# Shaping a minibinder against YscO

Target, the putative type III secretion protein YscO of Succinatimonas hippei: MRAYPLSSLVSLRERRVDEAQNALRLSISRLEEARLSLKRKEQELSDYKVWKKEEINRRYDELIGKVKKQEEISKFNHELVSLNIKEFDLQSEIEQLAKDLENAQKAYEKAVQVVNSVQKDLAKLEKHREIWQFQEKRYEEYLADQELDDFKVKKSQDF

Starting design, an 85-residue minibinder: DEEEEEDEEEVEEELEELEEDFEAAGDEVLDKMENNDGGEEATLRAIRFLRRRRRRARSRRARRLYRRYIREFRNLLDVLRSRNV

In silico complex, binder last:
Amino acid sequence: MRAYPLSSLVSLRERRVDEAQNALRLSISRLEEARLSLKRKEQELSDYKVWKKEEINRRYDELIGKVKKQEEISKFNHELVSLNIKEFDLQSEIEQLAKDLENAQKAYEKAVQVVNSVQKDLAKLEKHREIWQFQEKRYEEYLADQELDDFKVKKSQDF
Amino acid sequence: DEEEEEDEEEVEEELEELEEDFEAAGDEVLDKMENNDGGEEATLRAIRFLRRRRRRARSRRARRLYRRYIREFRNLLDVLRSRNV
């Protein structure tokens, strides 16, 4: 029985399925890491907000309890600005991580679609190979039967 | 040998294009065979197409793979002709 003539196409499509499955696995890992990174940063901001409120209260109490020069009041205001800037920076990081998560989700969904597509392509080719192999077997049986009939005729003619 | 150290990235890109050529030709032939209409003619067209692409191939690996794929289509052509009545 002759080998399937497009065996390299089968091998190529099997490799494309493997590649797509590996890409899907990578996208799942990246999606989970993006989720964890966002969650960690959200907790960091939550913890910072609690600390900032307590720190502002502590510094305000120190200011009120003492006779204050204008220079000390200006220092307190500058320190407040710095604390608010850090909170804004954390919020900006969360916004970026949320966008990164959205992009990782889209990449995952696309990877799923690619796997499905390449699996369908391989399945179609495997079905064609199965049909071809069946047709080849029947053709070989036809040739064998015809050769047997020719042998019987030749044996009969030898007399 | 500097000539034998071809740009591996460029060779990989060429091989990807080659594999796409092979898949496109294969799909066309398989579609015609499935419809029992013009499978032999589509196979001849695939062979001519891949021979043209092989002449433009820049790497030795690409030319070798084109020859292998052309051979597979030639084998298919032989089967189609042997079954034709």

The binder meets the site with two helices. Helix 1 lies along the target's L9 and L12 and faces its arginines R13, R15 and R16. Helix 3 covers the target's P5, L6 and S8, then extends toward W132, Q135 and E136. All structures and outcomes here are computed predictions, plausible but never checked by measurement. Each variant is made from the running best, which at first is the starting design.

## The arginine patch and the surface around target S8

What happens when the binder takes E19S, F22L, Y69F and L76F together? Predicted binding is much weaker. In helix 1, S19 still touches target L12 but cannot make the glutamate's salt bridges to R15 and R16. The binder's L22 and F69 keep their partners, while F76 trades target L6 for H128. The lost charge pairing is a plausible cause, though no mutation is isolated.

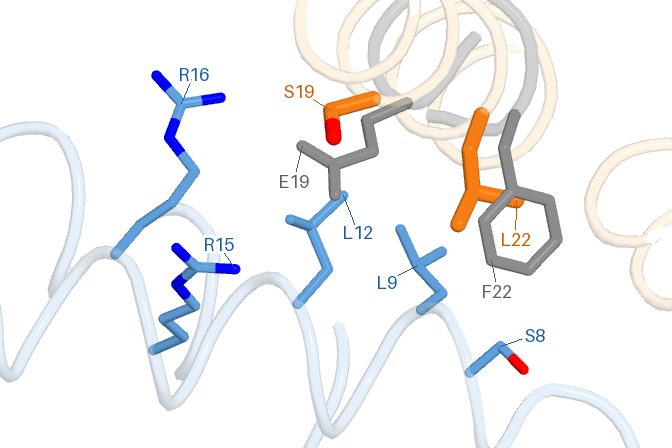
Binder mutations F22L and E19S, with old side chains in gray and new ones in orange, beside target S8, L9, L12, R15 and R16 in blue. Each close-up shows one of several predicted models, with close polar atoms joined by dashes; a bond that most other predictions lack is treated as absent in the text.

How does the binder fare with E23D, Y69F, E72R and F73Y? It is a far poorer predicted binder. The original E72 in helix 3 rests against target P5, L6 and S8 and hydrogen-bonds to the serine's side chain and backbone, whereas R72 only grazes P5 and S8. Arginine cannot replace a carboxylate as a hydrogen-bond acceptor, which may explain much of the loss. The shorter D23 keeps its salt bridges but leaves target L12.

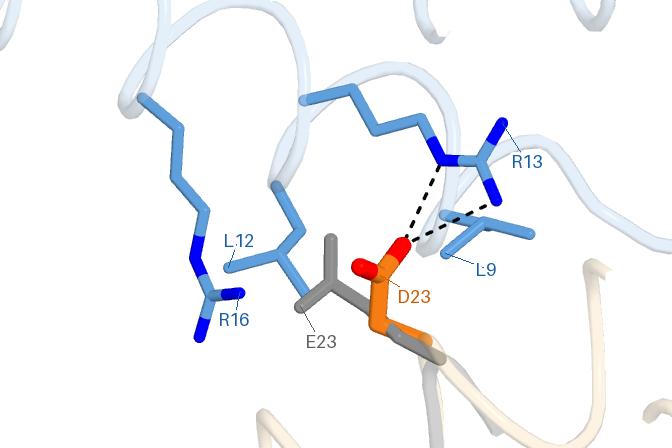
Binder mutation E23D beside target L9, L12, R13 and R16.

What about E19L, L30E, L76V and R83K? This set is predicted to be very damaging. L19 gives up the salt bridges to target R15 and R16. E30 gains one to target R13, but puts a charge where leucine lay against the nonpolar L6. V76 keeps its partners, and K83 still pairs with target E136 but leaves Q135 and sits near the like-charged R2. Several of these changes could contribute.

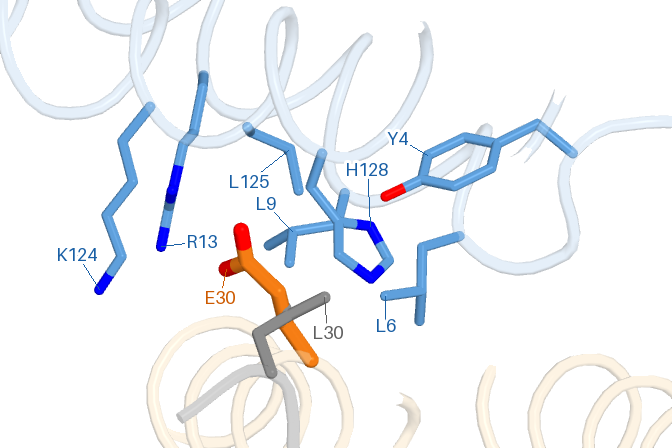
Binder mutation L30E with target L6, R13, L125 and H128 among its surroundings.

What do E72K and D78N do? They are predicted to impair binding. K72 retains a hydrogen bond to target S8 but loses the one to its backbone, along with the contacts to P5 and L6. Binder position 78 has no lasting target contact before or after, so the charge reversal at 72 is the likelier cause.

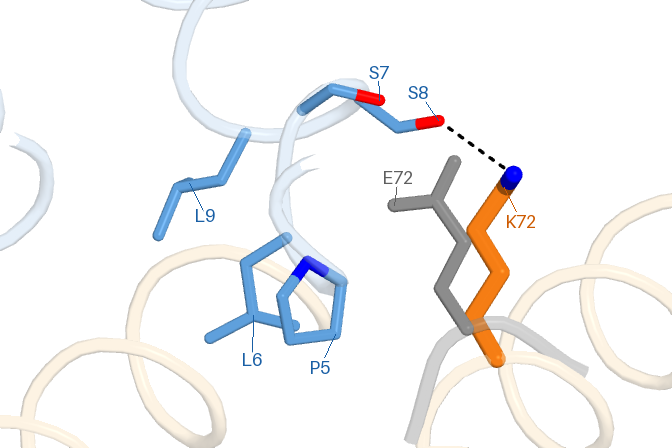
Binder mutation E72K beside target P5, L6, S7, S8 and L9.

How do E23Q and D78E compare with the running best? Predicted binding is weaker. Glutamine is about the size of glutamate and still lies against target L9 and L12, but it forms no salt bridge to R13 or R16. With E78 making no stable contact, the result suggests that this design depends on acid facing those arginines.

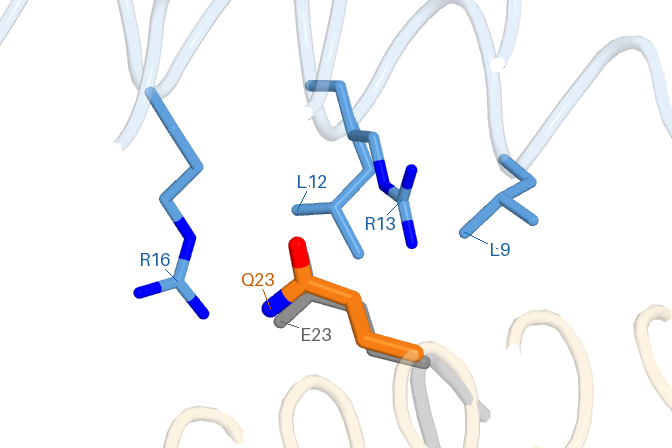
Binder mutation E23Q facing target L9, L12, R13 and R16.

What follows from E19M with Y69F? The pair is predicted to be harmful. M19 lies along target L12 and R15, replacing the salt bridges to R15 and R16 with uncharged contact. F69 touches target S8 as the tyrosine does. The missing acid again looks responsible, although a cost from losing the tyrosine hydroxyl cannot be excluded.

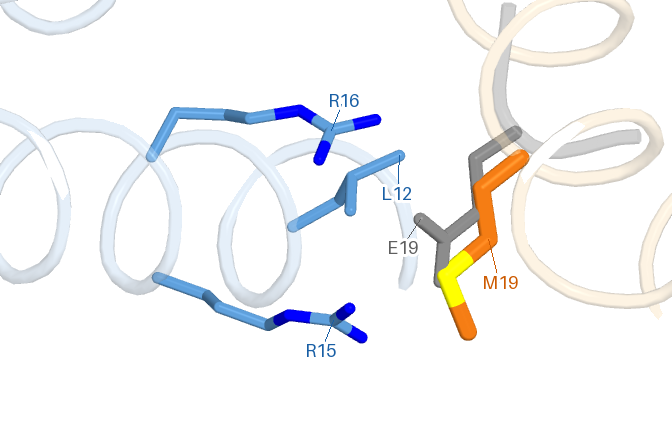
Binder mutation E19M beside target L12, R15 and R16.

## Where helix 3 meets target R2 and W132

What is the effect of L76R and V79P? They are predicted to impair binding severely. R76 keeps target P5 but loses L6, and P79 keeps target R2 but loses W132. A charged group is a poor match for this nonpolar surface, and proline tends to disrupt helices, so either mutation could be costly.

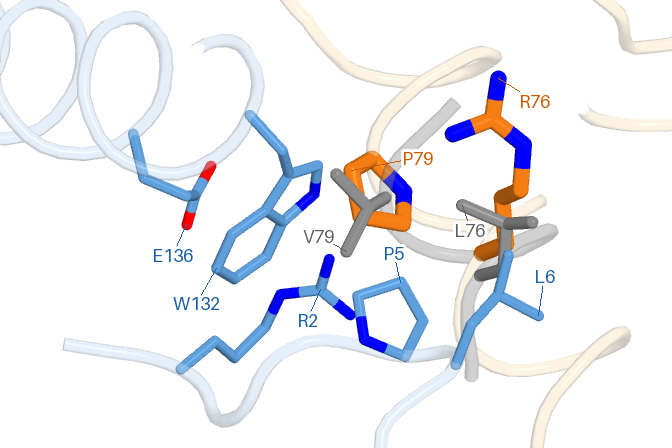
Binder mutations L76R and V79P near target R2, P5, L6 and W132.

And if the same positions take L76F and V79M? These are predicted to be tolerated, with no clear gain, and the starting design remains the running best. F76 exchanges target L6 for H128, while M79 adds P5 to the valine's contacts with R2 and W132. Some packing elsewhere is lost, perhaps offsetting the additions. Larger nonpolar side chains appear to fit here.

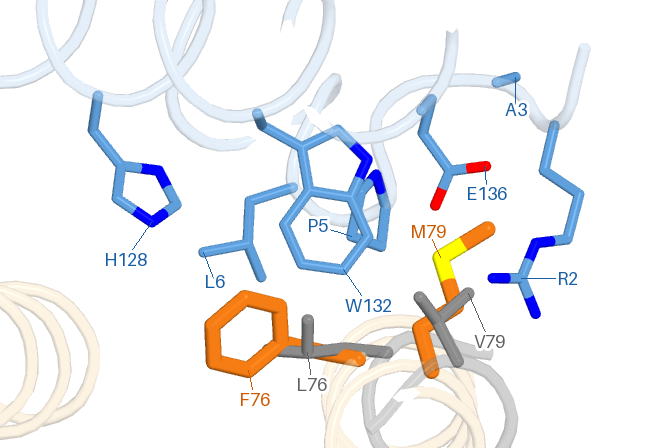
Binder mutations V79M and L76F among target R2, P5, L6, H128 and W132.

What comes of V79I with R83L? The variant is a poorer predicted binder. The binder's R83 touches target Q135 and forms a salt bridge with E136, but L83 finds no lasting partner. I79 meanwhile shifts from target W132 to P5. Together they seem to detach this end of helix 3 from the target helix.

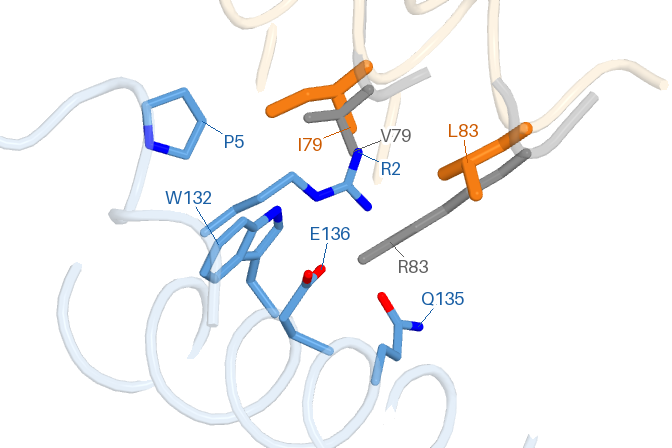
Binder mutations V79I and R83L near target P5, W132, Q135 and E136.

Do L30I and S82D change the picture? They are predicted to improve binding, and both carry forward into a new running best. I30 touches target L6 and H128 just as leucine does. Whereas S82 only brushes target Y139, D82 rests against it, hydrogen-bonds with it and forms a salt bridge to R2. The binder's neighbouring R83 also gains contacts with target W132 and Y139. The new interactions point to D82, but neither mutation is tested alone.

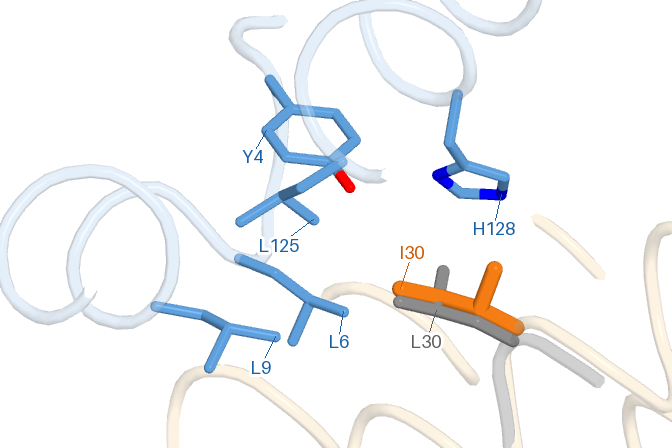
Binder mutation L30I beside target Y4, L6, L9, L125 and H128.

## The aromatic patch and the acidic face of helix 1

How does this running best respond to R83F and V85Q? Predicted binding weakens. F83 touches only target Q135, giving up the arginine's salt bridge to E136, its hydrogen bonds to Q135 and the W132 backbone, and its contact with Y139. Q85, in the binder's terminal loop, merely skims target Y142. Little seems to replace the lost polar interactions.

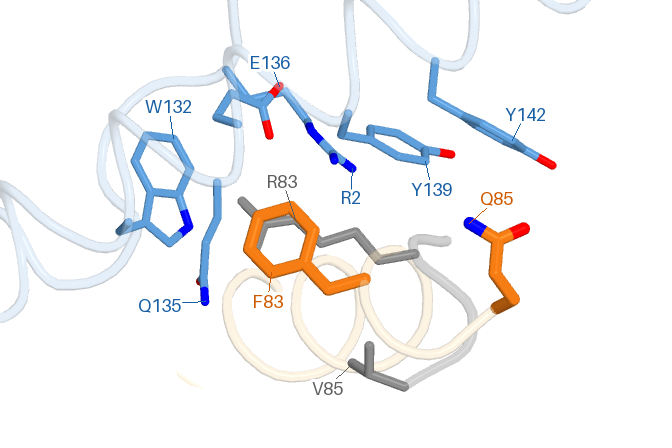
Binder mutations R83F and V85Q near target W132, Q135, E136, Y139 and Y142.

What if R83F comes with E20D, E23D and V79A instead? Predicted binding is stronger, and all four mutations join the running best. F83 now nestles against target W132, Q135, E136 and Y139. A79, a helical turn away, keeps target W132 and releases R2, and its small size may make room for the ring.

In helix 1, D20 forms a salt bridge with target R16, which E20 hardly reaches, while E19 lets go of that arginine. D23 leaves target L12 but keeps its salt bridges and adds a backbone hydrogen bond with R13, and D27 gains target K124 as a partner. The gain could come from either helix, but the same phenylalanine clearly sits differently in different company.

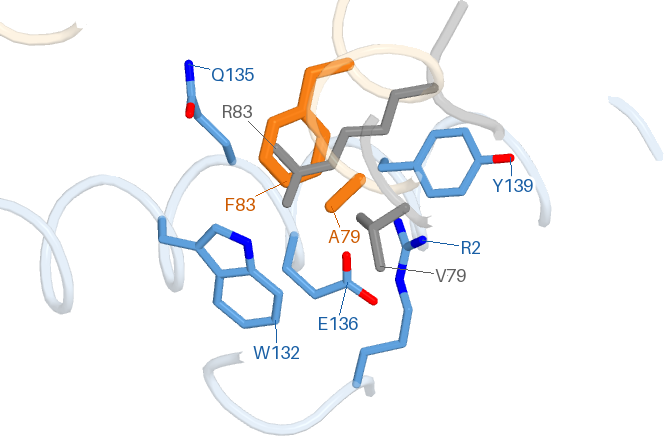
Binder mutations R83F and V79A beside target R2, W132, Q135, E136 and Y139.

Where do D20E, D31N, A79T and F83Y lead? Predicted binding is about the same, so they are not kept. E20 preserves the salt bridge to target R16, while N31 replaces one to K124 with a hydrogen bond. The new hydroxyl-bearing residues add hydrogen bonds, T79 to target W132 and Y83 to W132 and E136. Such bonds may gain little because they replace bonds to water. Evidently a ring at 83 can also fit without alanine at 79.

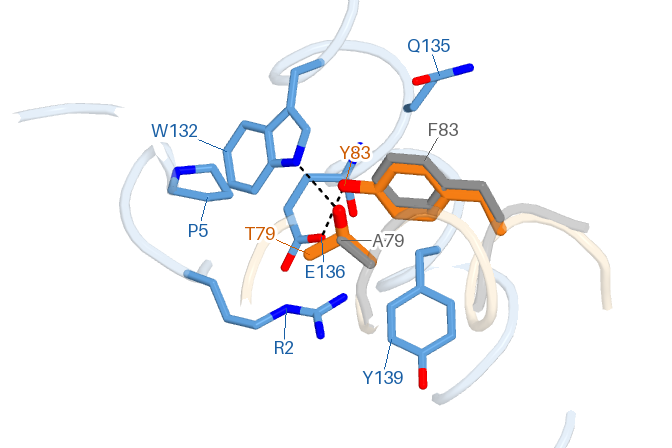
Binder mutations F83Y and A79T among target R2, W132, Q135, E136 and Y139.

## The interface around target H128 and its flanks

What do I30K, R68N, E72D and F83L bring? Predicted binding is far weaker. D72 keeps its charge and a hydrogen bond to target S8, but loses the packing and the bonds to the S7 and S8 backbone, suggesting that glutamate's length matters. L83 holds only target Y139, K30 loses contact with target K124, and N68 gives up a faint touch on S8. The cost may be shared among them.

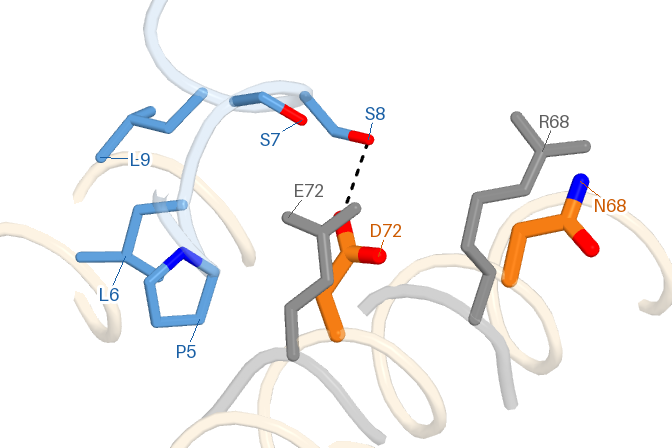
Binder mutations E72D and R68N beside target P5, L6, S7 and S8.

How about D23N, E34Y, D78V and F83W? They are predicted to be harmless but no advance, and the running best stands. W83 covers the same patch as phenylalanine and adds a hydrogen bond to target E136. Y34 reaches target I131, while V78 stays peripheral. N23 hydrogen-bonds to target R13 but loses the salt bridges. That loss may be easier to bear than with E23Q because the binder's D20 now pairs with R16, or because the new contacts compensate.

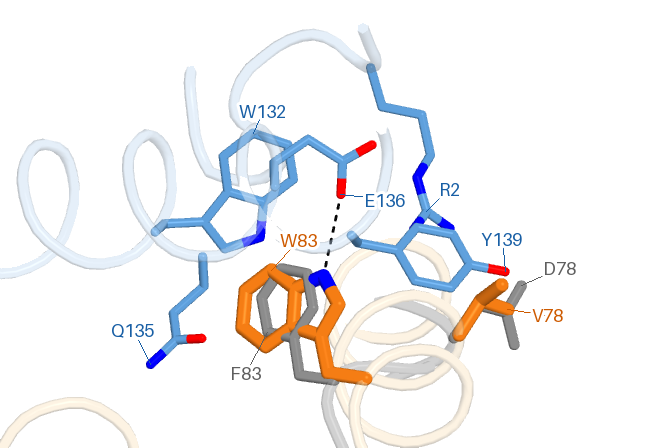
Binder mutations F83W and D78V near target R2, W132, Q135, E136 and Y139.

What results from E19K, D27S, E34W and L76M? Predicted binding is essentially unchanged, and the set is not carried forward. K19 puts a positive charge near target R15, and S27 swaps salt bridges to R13 and K124 for a hydrogen bond to R13. On the other hand, W34 leans on target K127, and the flexible M76 reaches Y4, H128 and W132 while keeping P5 and L6. Broader packing may balance poorer charge pairing, and E19 may matter less once D20 has taken over target R16.

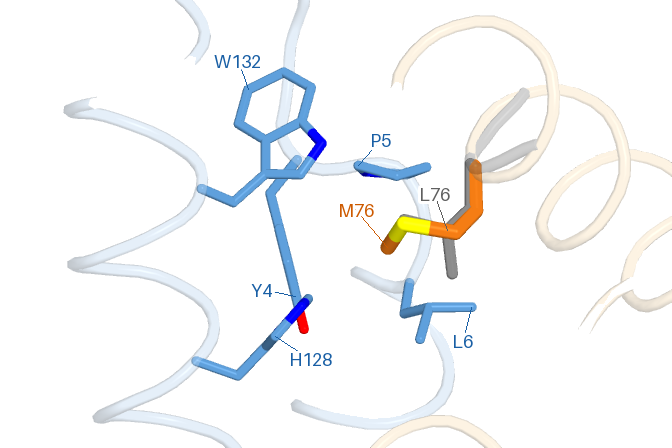
Binder mutation L76M among target Y4, P5, L6, H128 and W132.

## The interface as a whole

The best design overall carries E20D, E23D, L30I, V79A, S82D and R83F. It is a better predicted binder than the starting design, and its interface is modelled with confidence.

Its sequence: DEEEEEDEEEVEEELEELEDDFDAAGDEVIDKMENNDGGEEATLRAIRFLRRRRRRARSRRARRLYRRYIREFRNLLDALRDFNV

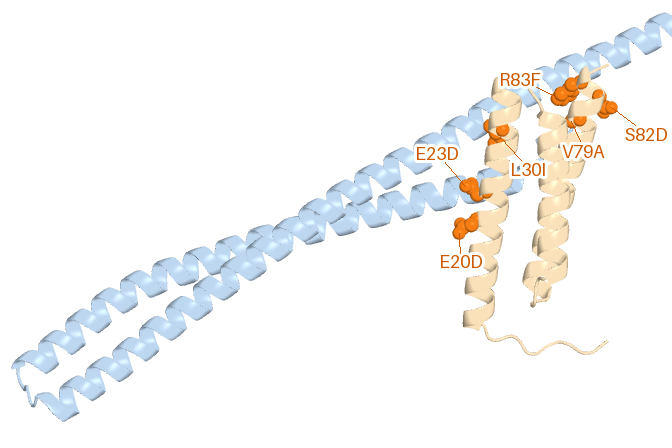
The whole final complex, with the target in pale blue, the binder in pale orange and side chains that differ from the start as orange spheres.

Along binder helix 1, the predictions favor an acidic face, with positions 19, 20, 23, 27 and 31 meeting target R13, R15, R16 and K124. Nonpolar residues sit alongside, F22 against target L9 and I30 against L125 and H128. Removing an acid from this face is tolerated only in variants that have gained other contacts.

On helix 3, they favor glutamate at 72, which reaches the backbone of target S7 and S8, and nonpolar side chains at 73 and 76 over the P5 and L6 surface. Aspartate at 82 suits target R2 and Y139. An aromatic ring at 83 suits the patch from W132 to Y139, a fit seen with a small alanine or threonine at 79.

Although mutations always come in groups here, the predictions argue against shortening E72 or reversing its charge, placing a charge at 30 or 76, putting proline at 79 or leucine at 83, and stripping acids from the target's arginines with nothing in return.